A binder for this site on a bacterial TNase-like domain-containing protein has to cover hydrophobic side chains on a helix and a neighboring strand while accommodating the charges of both signs around them. Covering nonpolar surface is generally favorable, but taking water away from a charge is costly unless a partner replaces it.

The target sequence is: MTNRSGVLISVFLAALLTACSAQSETDRPHTGTDTIAGVASVVDGDTIEIHGQRIRLSGYDTPERGARCGSVNVYQKAALALSDFMGKRTVTCTVTDTDRWNRLVATCSVGGTDLGDHMVQEGWGRDWPQYSQGRYAKEEADARAARAGIWSLECPDDLWGERTYD

The starting minibinder, 67 residues long, is: SIIEALEDRGFRVRFLDEDLEEIDDIDDLEAGSVVILEEDDRLYPFRMKPDDSIDDVLDFMRDILDR

In silico complex, binder last:
């Protein structure tokens, strides 16, 4: 409880230290790892590995394993597009969840560019509104209008696996 | 060989040209070629840049093997 004493300046200094200490104790980056950074290996168009840790890139989908549009292996092309973009640069991720397959779910960037922005803008992924709240909808609209990547191809209805976008 | 070591670990090693058509021999890789290491549902791609050599492909394979 607050004191009635005339040492309000001391109470403010203590409150500031307490607020900093409380924020430091509760806000200190020791509450667990919510960032991860490093050179990444690509697993597929929406999945990478950093330091052996599997990371699902949040908010967008890429073609399912084995997906083809005619003779074009779009599963491979999506993976290659992500690999080419990242290169050997440091990828930085903000982790938001762990999924039921023990993958980190994260938003990741390289050189200040979100990986999902790149992948969806270049036509190798699509926005997944259920999880993204429309985060990549603009990039998808731009990619469709430009007929980028997948949007330039004749693709089957099951390109994205069993998922429907009614 | 590194390819044999990868295969013993359950990888399938694929070499592709820039059009993603299969190449039989590692010595036929050139700029634009792709090496893919497949393990179960994982796909580890590497595209050769103009200044990459076969040694860079072998380094990529070692990096994946040592994970």
């Amino acid at each position: 409880m607050t004191n009635r004493s005339g040492v309000l300046i001391s109470v403010f200094l203590a409150a500031l230290l307490t607020a900093c200490s409380a924020q430091s104790e509760t806000d200190r980056p020791h509450t667990g790892t919510d960032t991860i950074a490093g050179v990444a290996s690509v697993v597929d168009g929406d999945t990478i590995e950093i330091h052996g840790q599997r990371i699902r890139l949040s908010g967008y989908d890429t073609p399912e394993r084995g997906a083809r549009c005619g003779s074009v292996n779009v599963y491979q092309k999506a993976a290659l597009a992500l690999s080419d973009f990242m290169g050997k640069r440091t990828v930085t991720c903000t982790v938001t969840d762990t999924d039921r397959w023990n993958r980190l779910v994260a938003t990741c960037s390289v050189g200040g560019t979100d990986l999902g922005d790149h992948m969806v803008q270049e036509g190798w992924g699509r926005d997944w509104p259920q999880y993204s709240q429309g985060r990549y909808a603009k990039e998808e609209a731009d990619a469709r209008a430009a007929r980028a990547g997948i949007w330039s191809l004749e693709c089957p209805d099951d390109l994205w696996g069993e998922r429907t976008y009614d | 060989s590194i390819i044999e070591a990868l295969e013993d670990r359950g990888f399938r090693v694929r070499f592709l040209d820039e059009d993603l058509e299969e190449i039989d021999d590692i010595d036929d890789l050139e700029a634009g070629s792709v090496v893919i290491l497949e393990e179960d549902d994982r796909l580890y791609p590497f595209r050769m840049k103009p200044d990459d050599s076969i040694d860079d492909v072998l380094d990529f394979m070692r990096d994946i093997l040592d994970r």

All structures and changes in binding described here come from computational prediction, with no laboratory measurement. Each round mutates the parent sequence, meaning the best design so far, and only an improvement replaces that parent.

Round 1 changes Arg12 to Glu on the binder's first strand, where the arginine has no steady contact with the target. The mutation is predicted to be tolerated, without benefit, and is not kept. Glu12 also finds no partner. Elsewhere, binder Glu38 gains a salt bridge to target Arg65, while binder Arg14 loses its hydrogen bond to target Gln76.

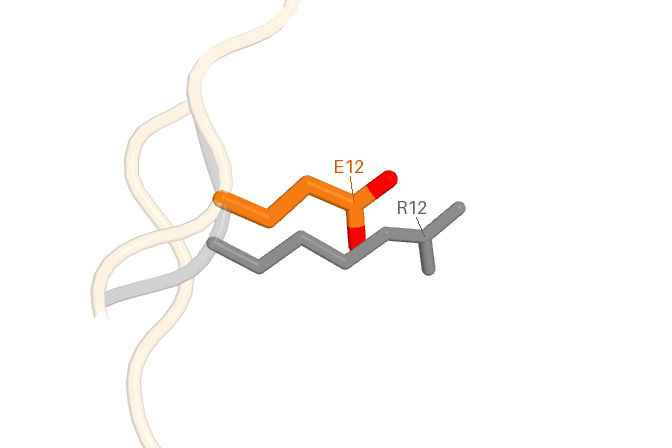
Arg12 to Glu, with no target residue near enough to draw; close-ups show old side chains in gray, new ones in orange and target residues in blue. Here and below, any dashes link polar atoms that lie close in one sampled model; the description keeps to bonds found in a majority of the models.

Round 2 makes two mutations on the third strand, Arg42 to Gly and Tyr44 to His. Arg42 lies against target Val43 and Arg54 and forms a salt bridge with Glu49; Tyr44 only grazes the target. The pair comes out ahead in the prediction and is kept. His44 hydrogen-bonds to the backbone of target Val42 and rests on Val43, while glycine removes a positive charge from beside Arg54. Either change could account for the gain.

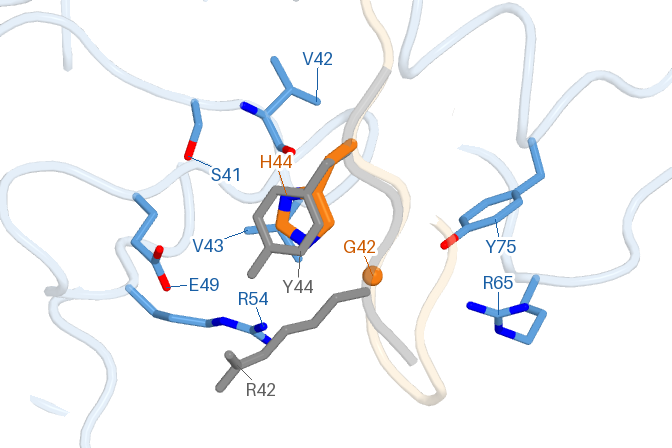
Arg42 to Gly and Tyr44 to His, with target Val42, Val43, Glu49 and Arg54.

Round 3 changes Gly42 to Trp and Arg67 to Tyr. Gly42 lightly contacts target Val43, Arg65 and Tyr75, and the terminal Arg67 pairs with target Glu49. The calculation strongly disfavors this variant. No reliable binding arrangement emerges, so it is only a guess that tryptophan is too bulky here.

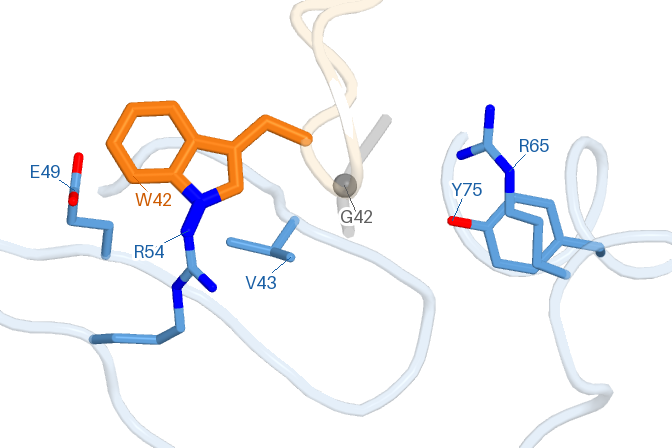
Gly42 to Trp, with target Val43, Glu49, Arg54, Arg65 and Tyr75.

Round 4 alters two loops, with Leu20 to Glu and Asp41 to Trp. Leu20 rests on target Lys77 and Leu80, and Asp41 forms a salt bridge with target Arg54. The variant outperforms the parent sequence by a wide margin in silico and replaces it. Glu20 preserves the leucine's contacts and adds a salt bridge to Lys77, whereas Trp41 only brushes the target. Binder His44 also gains a backbone hydrogen bond with target Val43. The new charge pair is a plausible contributor, although neither mutation is tested alone.

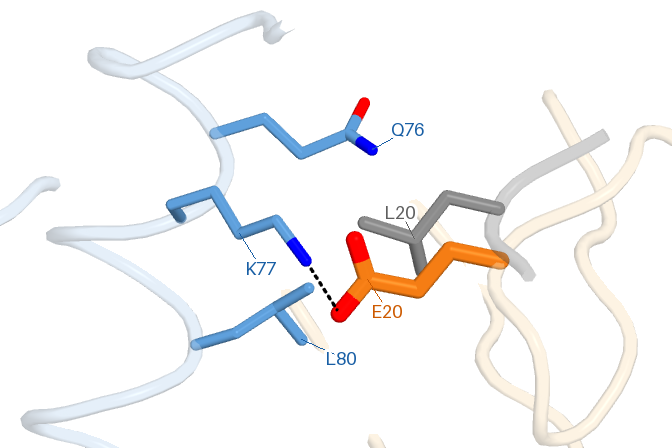
Leu20 to Glu, with target Gln76, Lys77 and Leu80.

Round 5 changes Pro45 to Ile on the third strand, where proline sits against target Val42, Ala79 and Leu80. The mutation is predicted to be damaging. Isoleucine contacts Ala79, Leu80 and Ser83 but leaves Val42, and the backbone bond from binder His44 to target Val43 disappears. In this setting, proline may hold the two strands together better.

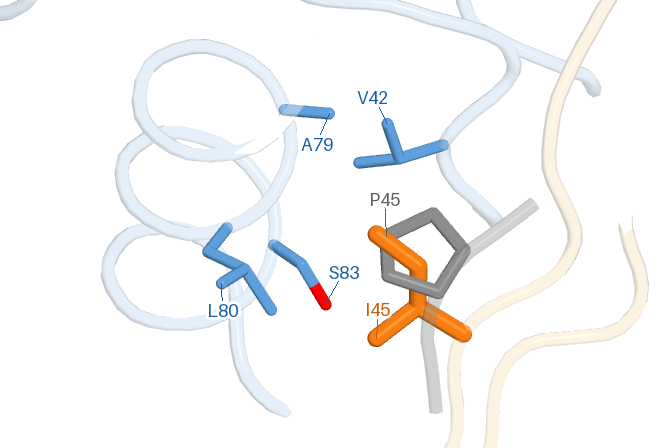
Pro45 to Ile, with target Val42, Ala79, Leu80 and Ser83.

Round 6 changes Lys49 to Gln at a loop position with no lasting target contact. It is favored by the calculation and carried forward. Gln49 just reaches target Lys88, a contact too slight to explain the gain, though removing a positive charge near that lysine may help.

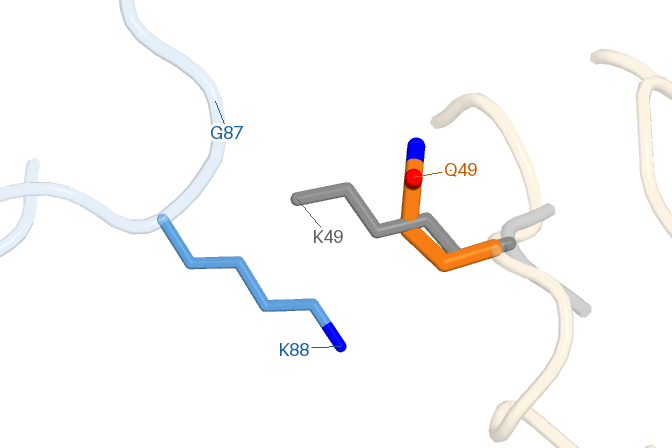
Lys49 to Gln, with target Gly87 and Lys88.

Round 7 combines Glu39 to Asp, on the second strand, with Arg47 to Ile, on the third. Glu39 forms a salt bridge with target Arg54, and Arg47 forms one with target Asp84. The variant comes out far behind in the prediction. Both bridges are gone, and the contacts of Ile47 with target Leu80, Ser83 and Asp84 apparently do not compensate. A hydrocarbon offers a carboxylate no polar partner.

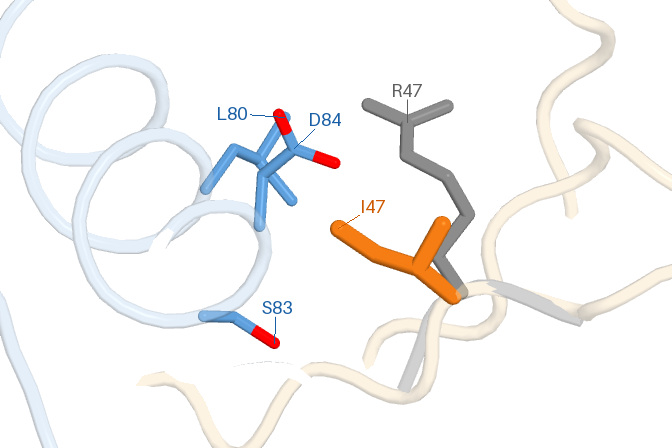
Arg47 to Ile, with target Leu80, Ser83 and Asp84.

Round 8 changes Leu16 to Met and Leu43 to Phe. Leu16, on the first strand, grazes target Gln76; Leu43, on the third, lies against target Tyr75 and Gln76 and shares a backbone hydrogen bond with Val43. The pair underperforms badly in silico. Met16 settles against Gln76 and Phe43 additionally reaches Ala79, but binder Glu20 comes away from target Leu80. The new side chains may shift the fit along the helix.

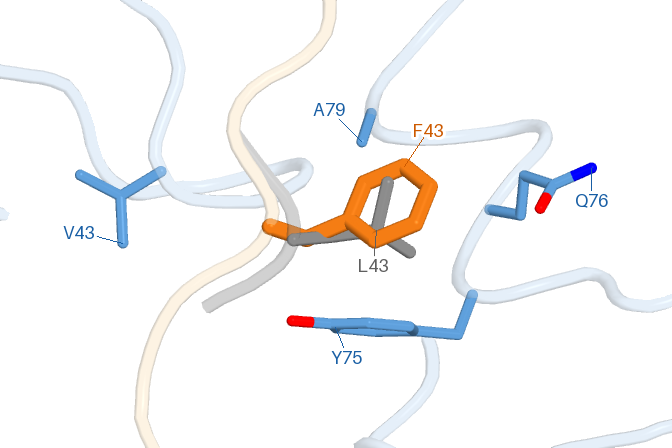
Leu43 to Phe, with target Val43, Tyr75, Gln76 and Ala79.

Round 9 changes Trp41 to Tyr and Arg67 to Trp. Trp41 skims target Val43, Asp44, Arg54 and Tyr75, and Arg67 lies near the like charge of Arg54. The prediction is essentially unchanged, so the parent sequence stands. Tyr41 makes the same light contacts and Trp67 makes no steady ones, suggesting that neither parental side chain is essential.

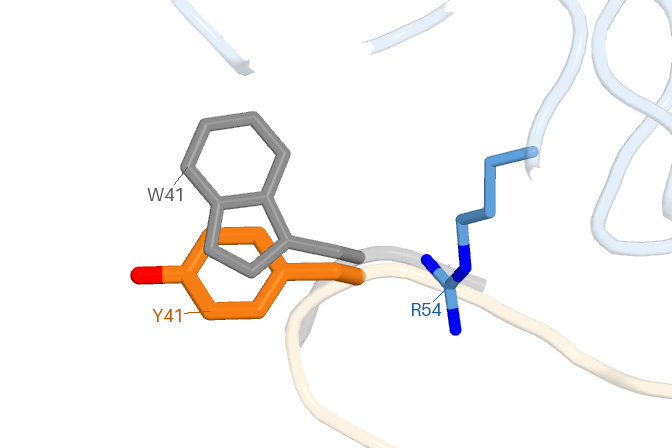
Trp41 to Tyr, with target Arg54.

Round 10 combines two earlier mutations, Arg12 to Glu and Pro45 to Ile. Arg12 still has no partner, and Pro45 still contacts target Val42, Ala79 and Leu80. Together they are predicted to be advantageous, and both are kept. Glu12 now forms a salt bridge with target Arg65, Ile45 covers Ala79 and Leu80, and binder Ile36 gains contact with target Gln76 and Leu80. Neither mutation helps alone in an earlier parent, so their effects seem to depend on each other or on the intervening changes.

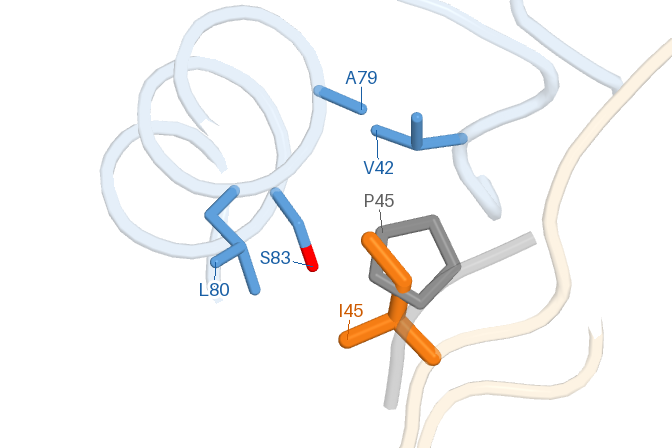
Pro45 to Ile, with target Val42, Ala79, Leu80 and Ser83.

Round 11 changes Ile36 to Leu and Arg47 to Tyr. Ile36 reaches from the second strand to target Gln76 and Leu80, while Arg47 pairs with target Asp84. The calculation heavily disfavors the combination. Leu36 retains the same neighbors, and Tyr47 hydrogen-bonds to the backbone of Leu80 and touches Ser83 and Asp84. The loss of the Asp84 salt bridge is a likely cost, as is that of the bridge from binder Glu12 to target Arg65.

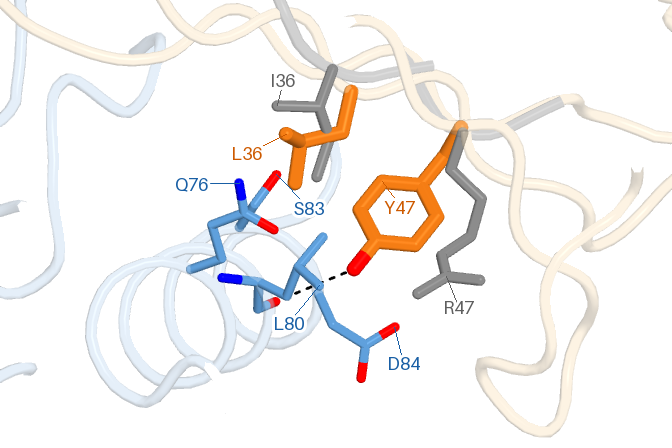
Arg47 to Tyr and Ile36 to Leu, with target Gln76, Leu80, Ser83 and Asp84.

Round 12 changes Glu38 to Met and Glu39 to Leu on the second strand. Glu38 lies against target Tyr75 and forms a salt bridge with Arg65, which Glu39 scarcely reaches. The pair is predicted to be severely damaging. Met38 touches the same residues but cannot pair charges, and Leu39 bonds to Arg65 through its backbone. Removing two acids beside this arginine probably explains the decline.

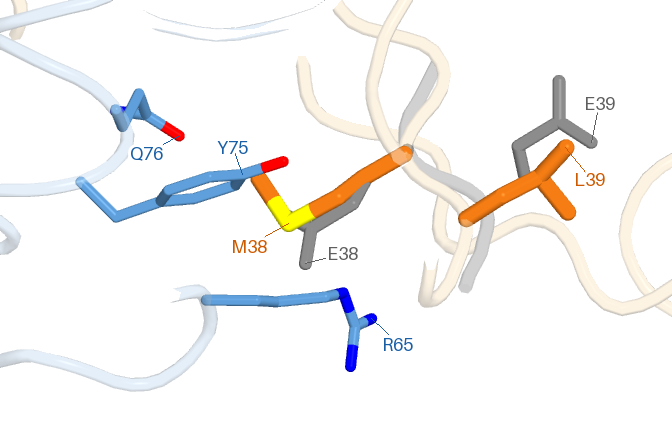
Glu38 to Met and Glu39 to Leu, with target Arg65, Tyr75 and Gln76.

Round 13 changes Ile36 to Leu alone, at the position facing target Gln76 and Leu80. It comes out behind in the prediction. Leucine has the same partners, so the contacts give no explanation, though isoleucine's branching may fit better. The larger drop in round 11, from the same parent, implies that Arg47 to Tyr carries an additional cost.

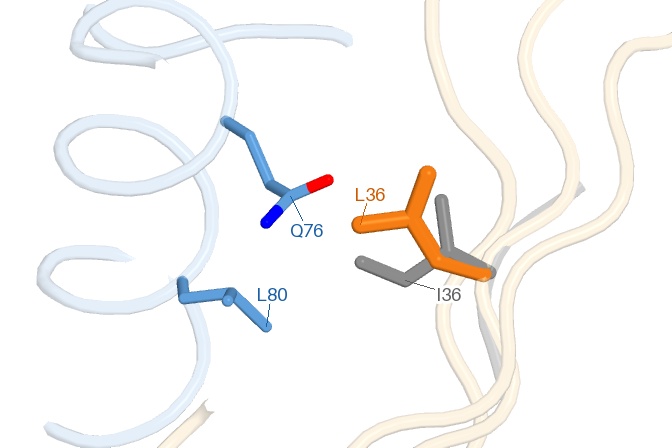
Ile36 to Leu, with target Gln76 and Leu80.

Round 14 changes Asp40 to Arg, reversing a loop charge that pairs with target Arg65. The mutation is neutral in silico and is not kept. Arg40 hardly touches Arg65, and the backbone of binder Trp41 gains a hydrogen bond to target Arg54. The lost bridge may be dispensable because binder Glu12 and Glu38 also engage Arg65.

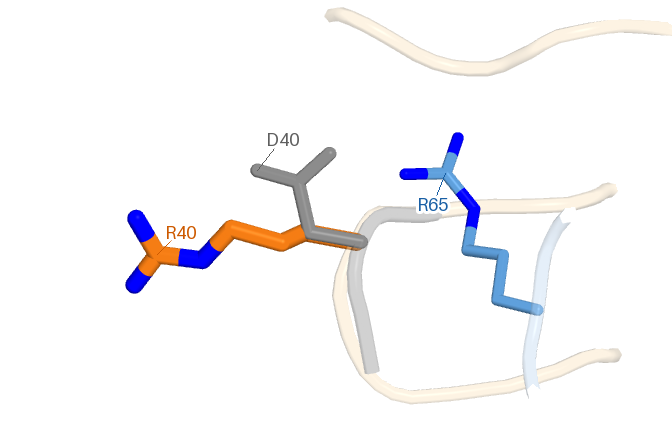
Asp40 to Arg, with target Arg65.

Round 15 changes Glu39 to Asp and Trp41 to Ile. Glu39 grazes target Arg65, and Trp41 now rests on target Arg54. The pair is predicted to be tolerated, leaving the parent sequence in place. Asp39 bonds to Arg65 through its backbone, Ile41 makes only glancing contacts, and binder Glu12 and Asp40 lose their bridges to Arg65. This tolerance points toward Arg47 to Ile as the main liability in round 7, although the parent differs.

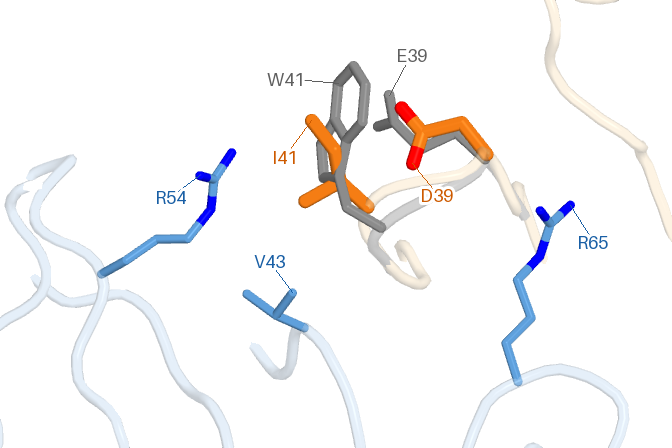
Trp41 to Ile and Glu39 to Asp, with target Val43, Arg54 and Arg65.

Round 16 changes Glu30 to Asp, in a loop without steady target contact, and Glu39 to Ser, at the fringe of target Arg65. The variant comes out level in the prediction and is not kept. Neither new residue adds a contact. Binder Glu12 again loses its bridge to Arg65, which suggests that this bridge is not essential.

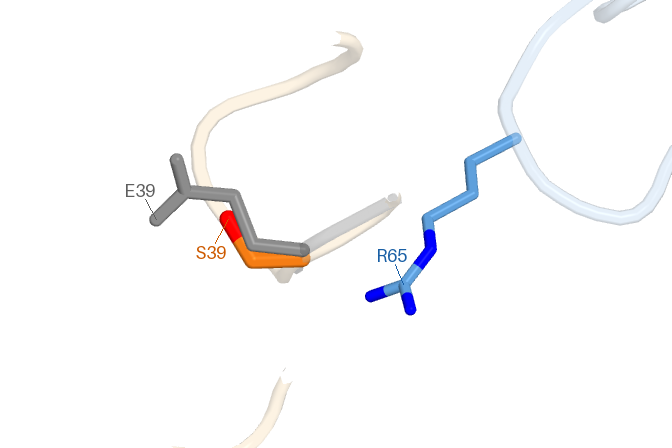
Glu39 to Ser, with target Arg65.

Round 17 changes Ile36 to Asn and Gly42 to Tyr. Ile36 covers target Gln76 and Leu80, while Gly42 lies just within reach of target Val43 and Tyr75. The variant greatly underperforms in silico. The binder cannot be placed with confidence, so no contacts can be read. A polar group facing Leu80, a large ring at position 42, or both could be responsible.

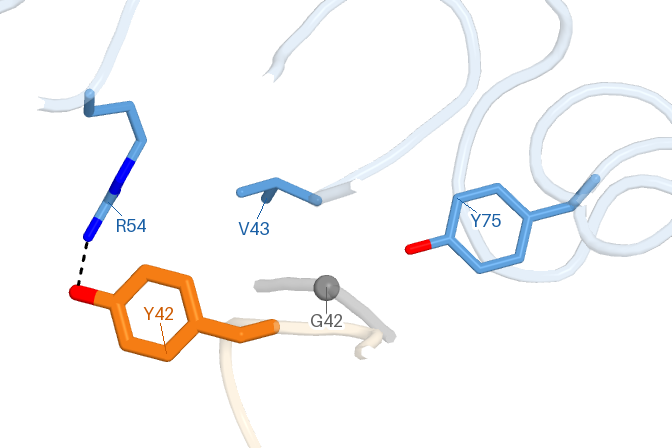
Gly42 to Tyr, with target Val43, Arg54 and Tyr75.

The best design overall is the product of round 10: SIIEALEDRGFEVRFLDEDEEEIDDIDDLEAGSVVILEEDWGLHIFRMQPDDSIDDVLDFMRDILDR

It carries Arg12 to Glu, Leu20 to Glu, Asp41 to Trp, Arg42 to Gly, Tyr44 to His, Pro45 to Ile and Lys49 to Gln. It comes out far ahead of the starting design in the prediction, with a confidently modelled interface.

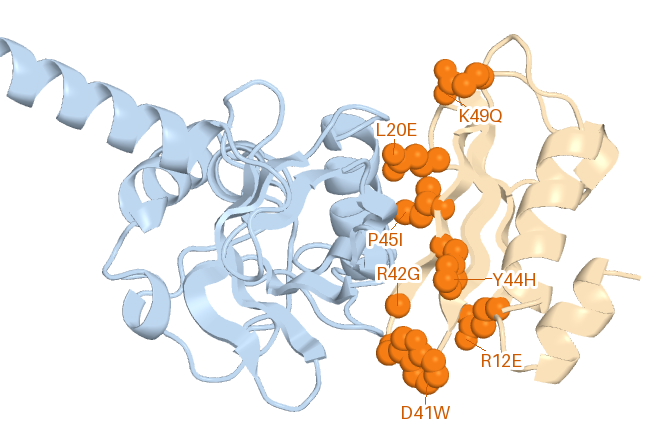
The final complex, with the target in pale blue, the binder in pale orange and side chains that differ from the start as orange spheres.

Against this target, the predictions favor a center of closely fitted aliphatic side chains. Binder Ile36 covers target Gln76 and Leu80, and binder Leu43 rests on target Tyr75 while its backbone pairs with Val43. Position 45 covers target Ala79 and Leu80, with proline or isoleucine preferred according to the surrounding sequence. Around this center they favor complementary polar groups: binder Arg47 for target Asp84, Glu20 for target Lys77, Arg14 for target Gln76, and an acidic patch including Glu38 for target Arg65. Glycine at 42 with histidine at 44 is also favored, as is neutral glutamine at 49, while positions 39, 40 and 41 accept some variety.

The predictions argue against replacing Arg47 with an uncharged residue or exchanging Ile36 even for its isomer. On the less certain evidence of paired mutations, they also disfavor aromatic rings at 42 or 43 and hydrophobic replacements for both acids at 38 and 39.